Designing a minibinder for an ArsR/SmtB transcription factor

The site on this Paenibacillus ArsR/SmtB family transcription factor poses a problem of mixed chemistry. Oily leucine and phenylalanine side chains lie among serines, threonines and proline-containing loops, and a binder must cover this surface while making up for the hydrogen bonds to water that it displaces. All structures and binding effects here are computed, so however plausible, they remain unmeasured predictions.

The target sequence, which may be one domain of the protein: MRTLFHPKIEDIQLTMVFHALSDPTRLDMVRGMLLDPLFNCSARYPNIPKSTRSHHLRILRESGLVLVEPVGTSQSVSIRREELDSRFPGLLDTITNTINPI

The starting design, a 73-residue minibinder: MSKEEIEKEIEFDAIMKALLKKLLDLYDKLYKEGKITDKFYHDITSFLKENIDELSLKEKAKKLKEASEEMDK

Predicted complex (target, then binder):
């Protein structure tokens, strides 16, 4: 496959979702995307090497949590909100409220 | 591994355990309200409980290691 894989919502596996969340950087990335519509991975994590950021984003994308789309020479990253809220009601709200109850 | 890295790992494990426990409570409530299917409820709560147990075992193993190191003093 030469295009970016995103699992169909009905094929999202719980073990992949929670594996994707079981890293401090990835959990913070997900929280940042939920709280900031202008989230930018390189601006948010300038001290993390690009290859490491790409590895984390791939894990999030392949879990079904994140949509990664090409935008010009860059990438847009966002949470698959409507699909995840339908498949896992309350999951995203709980992540937001548990990690940083602003 | 530095002391700061160990402390961050402990904090992360506690956050993950709290997240899983909050989700368990949420899905118990939604199930009682008839808002989720039997299959979804049983699948997700079984998964959540297993992972809470794994995090608890990790915490217990750390306590045993700390006790062993104290005895070596």
């Amino acid at each position: 496959m030469r295009t970016l894989f995103h699992p169909k919502i009905e094929d999202i596996q719980l073990t992949m979702v929670f594996h994707a969340l079981s890293d401090p950087t990835r959990l913070d990335m997900v929280r940042g995307m939920l709280l900031d519509p202008l989230f930018n991975c390189s601006a948010r994590y300038p001290n993390i090497p690009k290859s490491t950021r790409s590895h984390h984003l791939r894990i999030l994308r392949e879990s079904g949590l994140v949509l990664v789309e090409p935008v010009g020479t860059s990438q847009s990253v966002s949470i698959r909100r409507e699909e995840l809220d339908s498949r896992f009601p309350g999951l995203l709200d709980t992540i937001t409220n548990t990690i940083n109850p602003i | 591994m530095s002391k700061e890295e160990i402390e961050k790992e402990i904090e992360f494990d506690a956050i993950m355990k709290a997240l899983l426990k909050k989700l368990l409570d949420l899905y118990d409530k939604l199930y009682k309200e008839g808002k989720i299917t039997d299959k979804f409820y049983h699948d997700i709560t079984s998964f959540l409980k297993e992972n809470i147990d794994e995090l608890s075992l990790k915490e217990k193993a750390k306590k045993l290691k700390e006790a062993s190191e104290e005895m070596d003093k």

The binder meets the target with its first and second helices. Every change is to the binder, and each candidate is built from and compared with the running best, initially the starting design.

1. Q: Does changing leucine 23 to lysine bring about stronger predicted binding? A: No, predicted binding weakens greatly. Leu23, in the first helix, rests against target Phe18, Leu91 and Thr94. With lysine, no reliable complex emerges, so its contacts are unknown. A likely reason is the cost of stripping water from a charge in such oily surroundings.

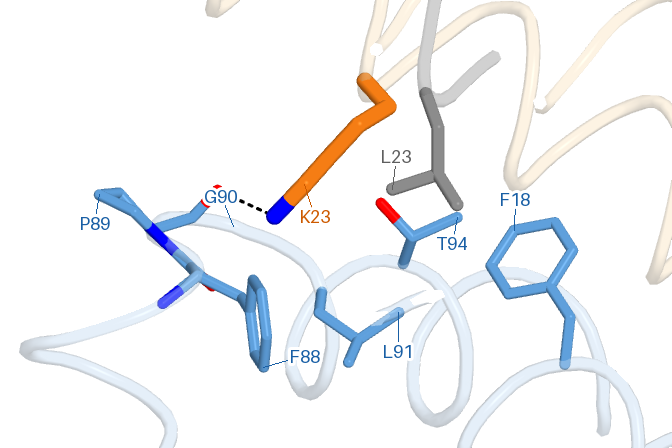
Leucine 23 to lysine near target Phe18, Leu91 and Thr94, with the old side chain gray, the new one orange and target residues blue. Throughout, dashed lines are the polar contacts of just the one model drawn; a bond that most other predictions lack is treated as absent in the text.

2. Q: Is the candidate with tyrosine 27 to isoleucine predicted to be the better binder? A: No, it is predicted to be worse. Tyr27, in the first helix, lies against target Pro89 and hydrogen-bonds to its backbone. Isoleucine does neither and only grazes target Leu14. Binder Met16 and Phe40 gain contacts while Phe47 loses one, but this apparently cannot replace the tyrosine's ring and hydroxyl.

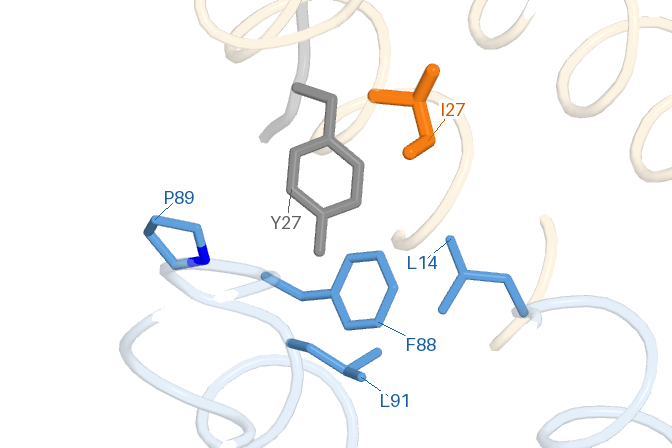
Tyrosine 27 to isoleucine, with target Leu14, Phe88, Pro89 and Leu91.

3. Q: With isoleucine 15 to lysine and phenylalanine 40 to isoleucine, is modelled binding tightened or loosened? A: Much loosened, by the look of it. Ile15 brushes target Leu27, Thr98 and Ile99, whereas lysine brushes only Ile99. In the second helix, Phe40 meets target Phe88, but isoleucine finds no stable partner. Binder Tyr27 gains a hydrogen bond to target Phe88's backbone, and binder Leu30 leaves target Pro89. The lost aromatic contact, the new charge or both could be responsible.

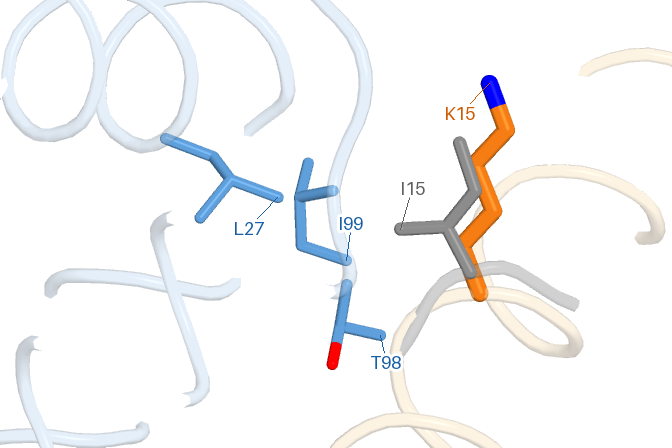
Isoleucine 15 to lysine, with target Leu27, Thr98 and Ile99.

4. Q: If the running best acquires the change leucine 30 to glycine, which way is binding expected to move? A: Downward, most likely. Leu30 covers target Pro89, and glycine has no side chain to do so. The binder shifts: its Ile15 gains target Leu27, Arg31 and Thr98, but its Leu19 loses target Thr98, and its Leu23 loses target Leu91 and Thr94. Leu30 may help seat the first helix, which glycine could also destabilize.

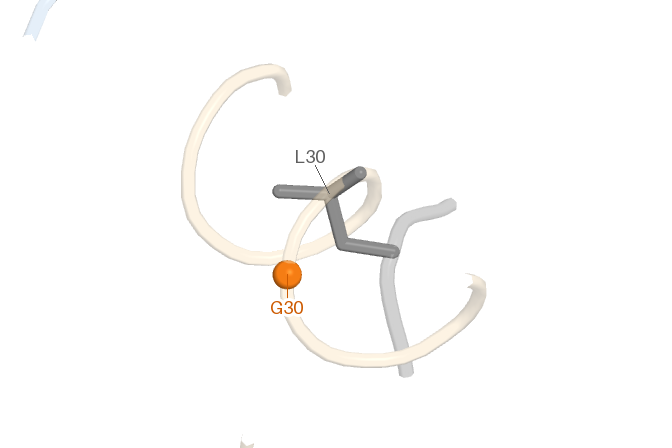
Leucine 30 to glycine, with the old binder laid onto the new pose and no target residue close enough to be drawn.

5. Q: Tighter or looser predicted binding after changing leucine 19 to lysine? A: Looser. Leu19, in the first helix, nestles against target Thr94, Ile95 and Thr98. Lysine keeps Ile95 and hydrogen-bonds to its backbone and to target Asn97, but gives up the packing on both threonines. Binder Phe40 also replaces Leu30 against target Pro89. The new hydrogen bonds probably do not repay the lost packing and the partial burial of a charge.

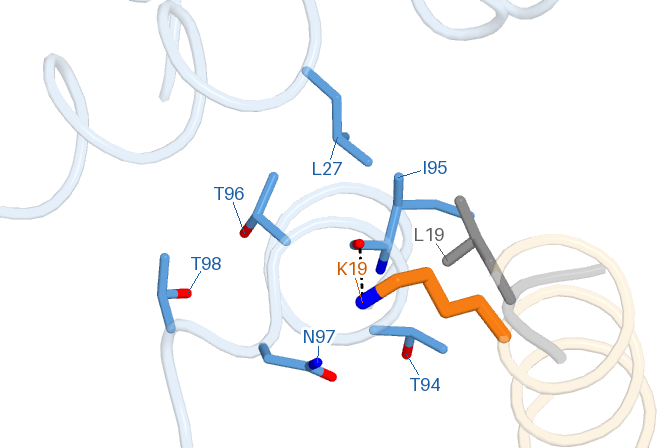
Leucine 19 to lysine, with target Thr94, Ile95, Asn97 and Thr98.

6. Q: How does a candidate with leucine 19 to tyrosine, leucine 23 to valine and phenylalanine 47 to arginine fare against the running best? A: It fares far worse in the prediction. The leucines cover target Phe18 and the helix around target Ile95, while Phe47, in the second helix, lies across target Leu14, Thr15 and Phe18. The candidate has no trustworthy placement. Crowding by tyrosine, a gap left by valine and arginine's charge are all plausible causes.

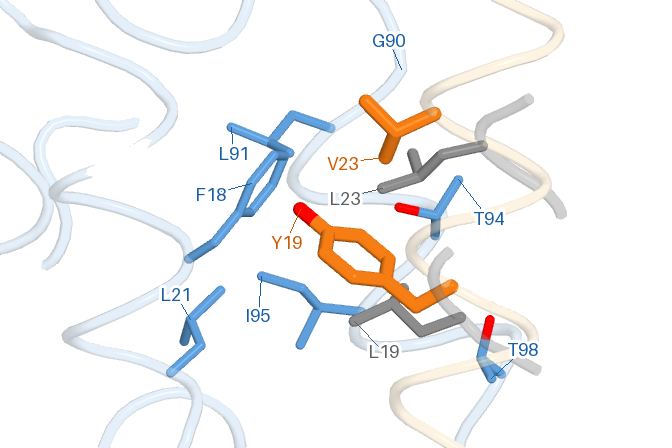
Leucine 19 to tyrosine and leucine 23 to valine, with target Phe18, Leu91, Thr94 and Ile95.

7. Q: Do phenylalanine 12 to methionine, leucine 23 to isoleucine and phenylalanine 40 to leucine bring about stronger predicted binding? A: No, predicted binding weakens. Met12 keeps the phenylalanine's contacts with target Ser22, Asp23, Pro24 and Leu27, and Ile23 keeps target Phe18, Leu91 and Thr94. Leu40, however, loses target Phe88 and merely skims target Arg87 and Pro89, while binder Leu30 slips off that proline. This points toward position 40, though the other changes may fit less well despite touching the same partners.

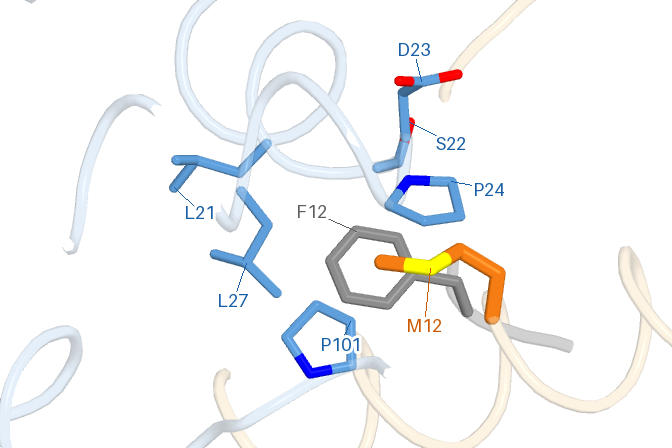
Phenylalanine 12 to methionine near target Ser22, Asp23, Pro24 and Leu27, with the old binder laid onto the new pose.

8. Q: Is the candidate with leucine 19 to phenylalanine, leucine 26 to isoleucine and tyrosine 27 to arginine predicted to be the better binder? A: No, it is predicted to be far worse. These first-helix positions originally cover target Thr94, Ile95 and Thr98, target Gly90, and target Pro89, respectively. No dependable complex is found. A ring may be too bulky at 19, and arginine may be a poor substitute for tyrosine against proline, but the effects cannot be separated.

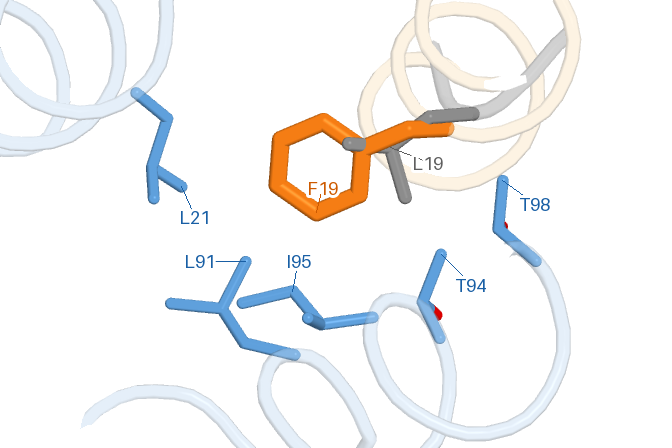
Leucine 19 to phenylalanine, with target Thr94, Ile95 and Thr98.

9. Q: With leucine 20 to lysine, leucine 30 to valine and isoleucine 44 to valine, is modelled binding tightened or loosened? A: Loosened, by the look of it. Lys20 still leans on target Phe18, Val44 still meets target Leu14, and binder Lys22 gains target Thr94. The shorter Val30, though, no longer holds target Pro89. That echoes the glycine result, although a charge beside target Phe18 could also be costly.

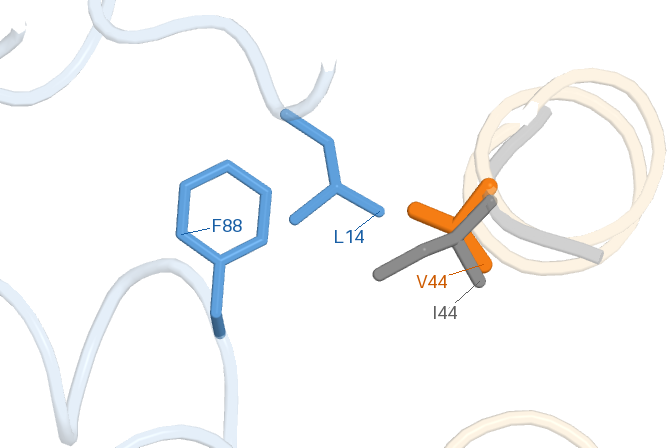
Isoleucine 44 to valine, with target Leu14 and Phe88.

10. Q: If the running best acquires leucine 23 to aspartate, leucine 30 to phenylalanine and isoleucine 36 to valine, which way is binding expected to move? A: Steeply downward, most likely. Leu23 sits against target Phe18, Leu91 and Thr94, Leu30 against target Pro89, and Ile36, in a loop, just reaches that proline. The model cannot place this candidate with confidence. Given the lysine result at 23, aspartate's charge is a natural suspect, without clearing the other changes.

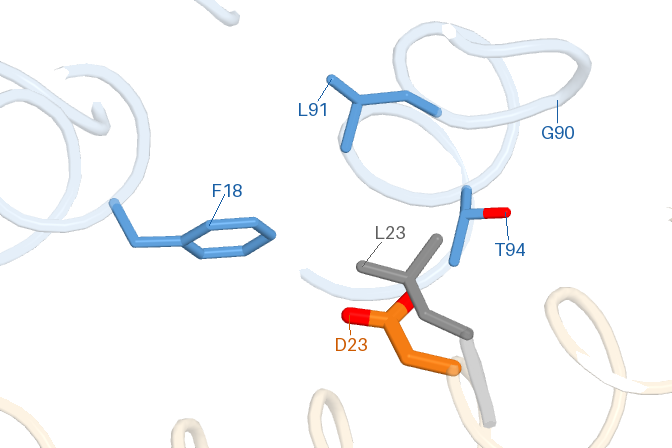
Leucine 23 to aspartate near target Phe18, Leu91 and Thr94, with the candidate laid onto the earlier design's pose.

11. Q: Tighter or looser predicted binding after changing leucine 23 to glutamate, tyrosine 27 to tryptophan and phenylalanine 40 to methionine? A: Much looser. The original residues cover target Phe18, Leu91 and Thr94 and the neighboring loop at target Phe88 and Pro89. The new contacts are too uncertain to describe. Glutamate would again bring charge to an oily spot, and tryptophan lacks tyrosine's hydroxyl, so several losses may add up.

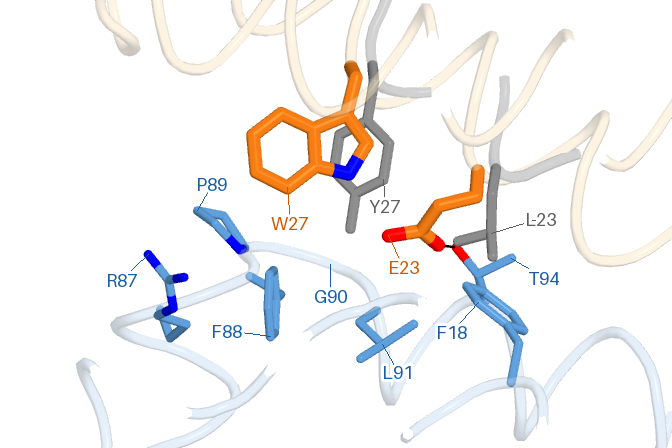
Leucine 23 to glutamate and tyrosine 27 to tryptophan, with target Phe18, Phe88, Pro89 and Leu91.

12. Q: How does a candidate with tyrosine 27 to glycine and leucine 30 to phenylalanine fare against the running best? A: It fares far worse in the prediction, with no convincing bound arrangement. Both original side chains press on target Pro89. Glycine removes a ring and a hydrogen-bond donor, and a new ring about one helical turn away evidently fails to compensate.

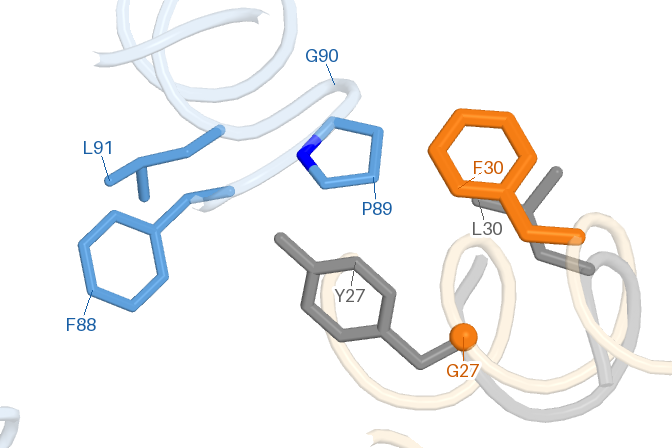
Tyrosine 27 to glycine and leucine 30 to phenylalanine near target Phe88 and Pro89, with the candidate laid onto the earlier design's pose.

13. Q: Do phenylalanine 12 to methionine, lysine 22 to asparagine and leucine 23 to histidine bring about stronger predicted binding? A: No, predicted binding weakens greatly, and the complex is uncertain. Phe12 originally spans target Ser22, Asp23, Pro24 and Leu27, while Lys22 only skirts target Thr94, Asn97 and Thr98. Met12 kept its contacts in an earlier candidate, so suspicion falls more on histidine, a polar ring where leucine meets target Phe18 and Leu91.

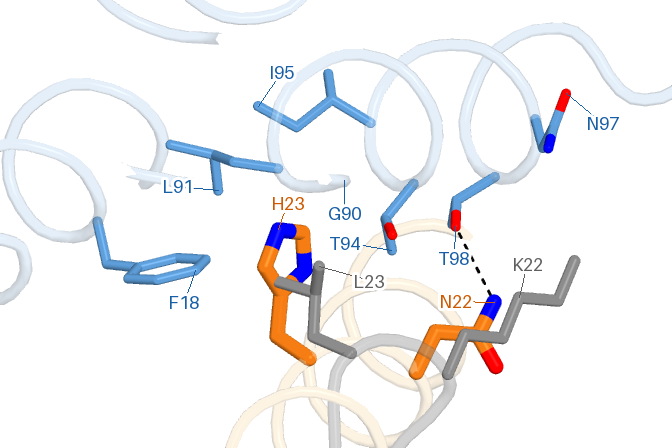
Lysine 22 to asparagine and leucine 23 to histidine, with target Phe18, Leu91, Thr94 and Thr98.

14. Q: Is the candidate with asparagine 51 to glutamine predicted to be the better binder? A: Yes, it is predicted to be better, and it becomes the running best. Neither side chain at this second-helix position touches the target consistently, so contacts do not explain the gain. Glutamine generally suits helices better than asparagine and may steady the binder itself.

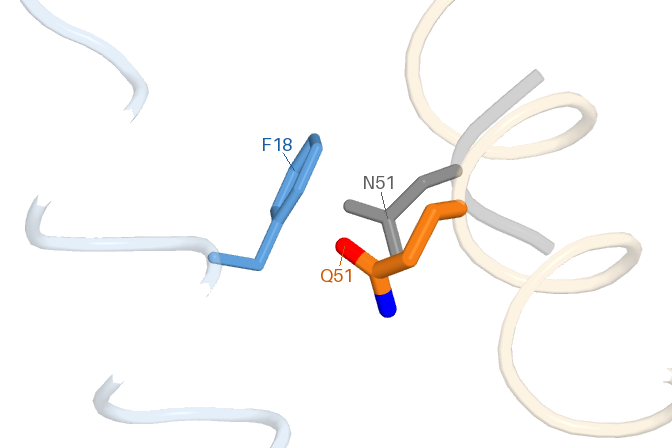
Asparagine 51 to glutamine, with target Phe18.

15. Q: With isoleucine 15 to leucine, leucine 19 to isoleucine and isoleucine 44 to serine, is modelled binding tightened or loosened? A: Tightened, by the look of it, and all three join Gln51 in the running best. Where Ile15 only brushes target Thr98, Ile99 and Asn100, leucine settles against target Leu27 and Thr98. Position 19 keeps target Ile95 and trades target Thr94 for Phe18 and Thr98. Binder Ala14 gains target Pro101 and binder Lys22 gains target Thr98. Against this, Ser44 retains only a faint touch on target Leu14, and binder Leu23 loses target Thr94. A closer fit along the first helix may outweigh those losses, though no change is tested alone.

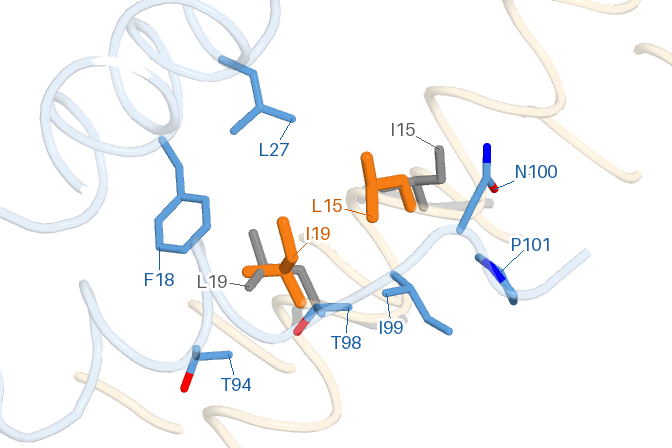
Isoleucine 15 to leucine and leucine 19 to isoleucine, with target Phe18, Leu27, Thr94 and Thr98.

16. Q: If the running best acquires glutamate 11 to arginine and leucine 55 to tryptophan, which way is binding expected to move? A: Upward, most likely, and both changes are kept. Glu11 hardly reaches target Asn100, whereas Arg11 hydrogen-bonds to it through the binder's backbone and lies against target Ile102. In the second helix, Leu55 has no lasting contact, but the larger tryptophan reaches target Ser22. Binder Ala14 gains target Ile102 and binder Ile19 gains target Leu27, while binder Met16 loses target Phe18. Both changes appear to widen the interface, so neither can take sole credit.

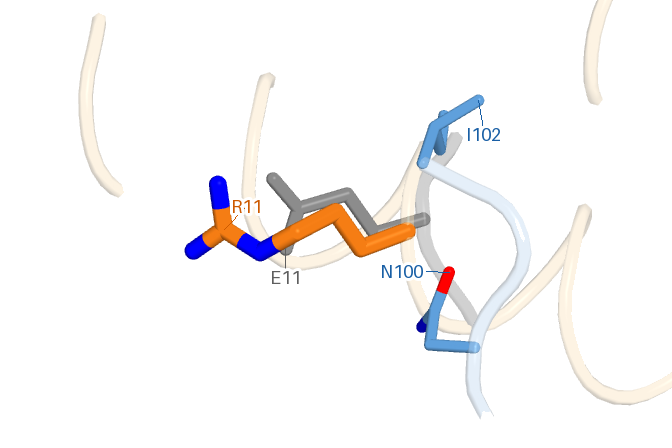
Glutamate 11 to arginine, with target Asn100 and Ile102.

17. Q: Tighter or looser predicted binding after changing alanine 14 to valine and leucine 48 to isoleucine? A: Neither, really, so the running best stands. Ala14 touches target Pro101 and Ile102, while valine keeps only the proline. Position 48 loses its slight contact with target Phe18, which binder Met16 regains. These small exchanges may simply cancel.

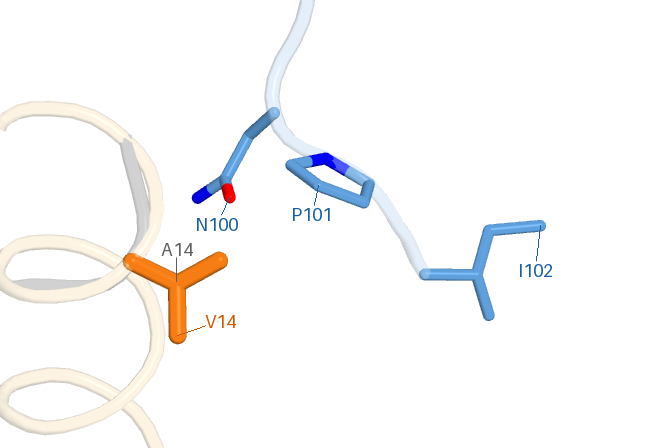
Alanine 14 to valine, with target Asn100, Pro101 and Ile102.

The best design overall is candidate 16, carrying Arg11, Leu15, Ile19, Ser44, Gln51 and Trp55. It is predicted to bind far better than the starting design, with a confidently modelled interface.

Its sequence: MSKEEIEKEIRFDALMKAILKKLLDLYDKLYKEGKITDKFYHDSTSFLKEQIDEWSLKEKAKKLKEASEEMDK

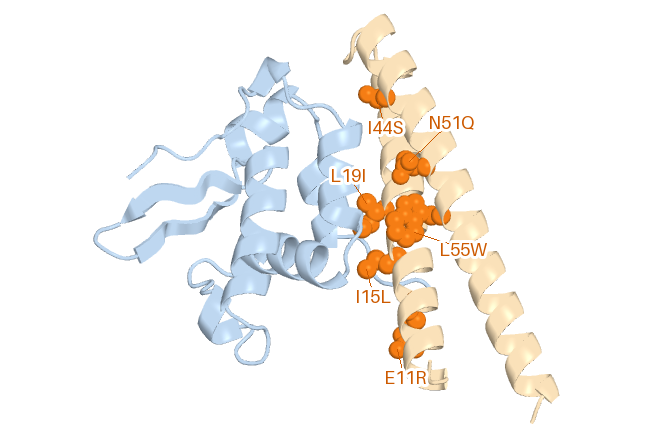
The whole final complex, with the target pale blue, the binder pale orange and side chains that differ from the start as orange spheres.

For this target, the predictions favor a hydrophobic center: binder Leu20, Leu23 and Phe47 around target Phe18, with medium-sized aliphatic side chains at binder positions 15 and 19 against target Leu27 and Thr98. Along the target's loop from Phe88 to Gly90, they favor Leu26, Tyr27 with its hydrogen bond to the target backbone, Leu30 and an aromatic Phe40. At the edges, the best design keeps Phe12 and adds Trp55 beside target Ser22, and sets Arg11 and a small Ala14 against the target's tail. Away from direct contact, glutamine is preferred to asparagine at binder position 51, and position 44 tolerates serine, at least alongside Leu15 and Ile19.

The predictions disfavor charge at binder positions 19 and 23, the loss of Tyr27, and a side chain too short to reach target Pro89 from position 30. On less direct evidence, from combined changes, they also discourage rings at 19 and 30, histidine at 23 and giving up the ring at 40.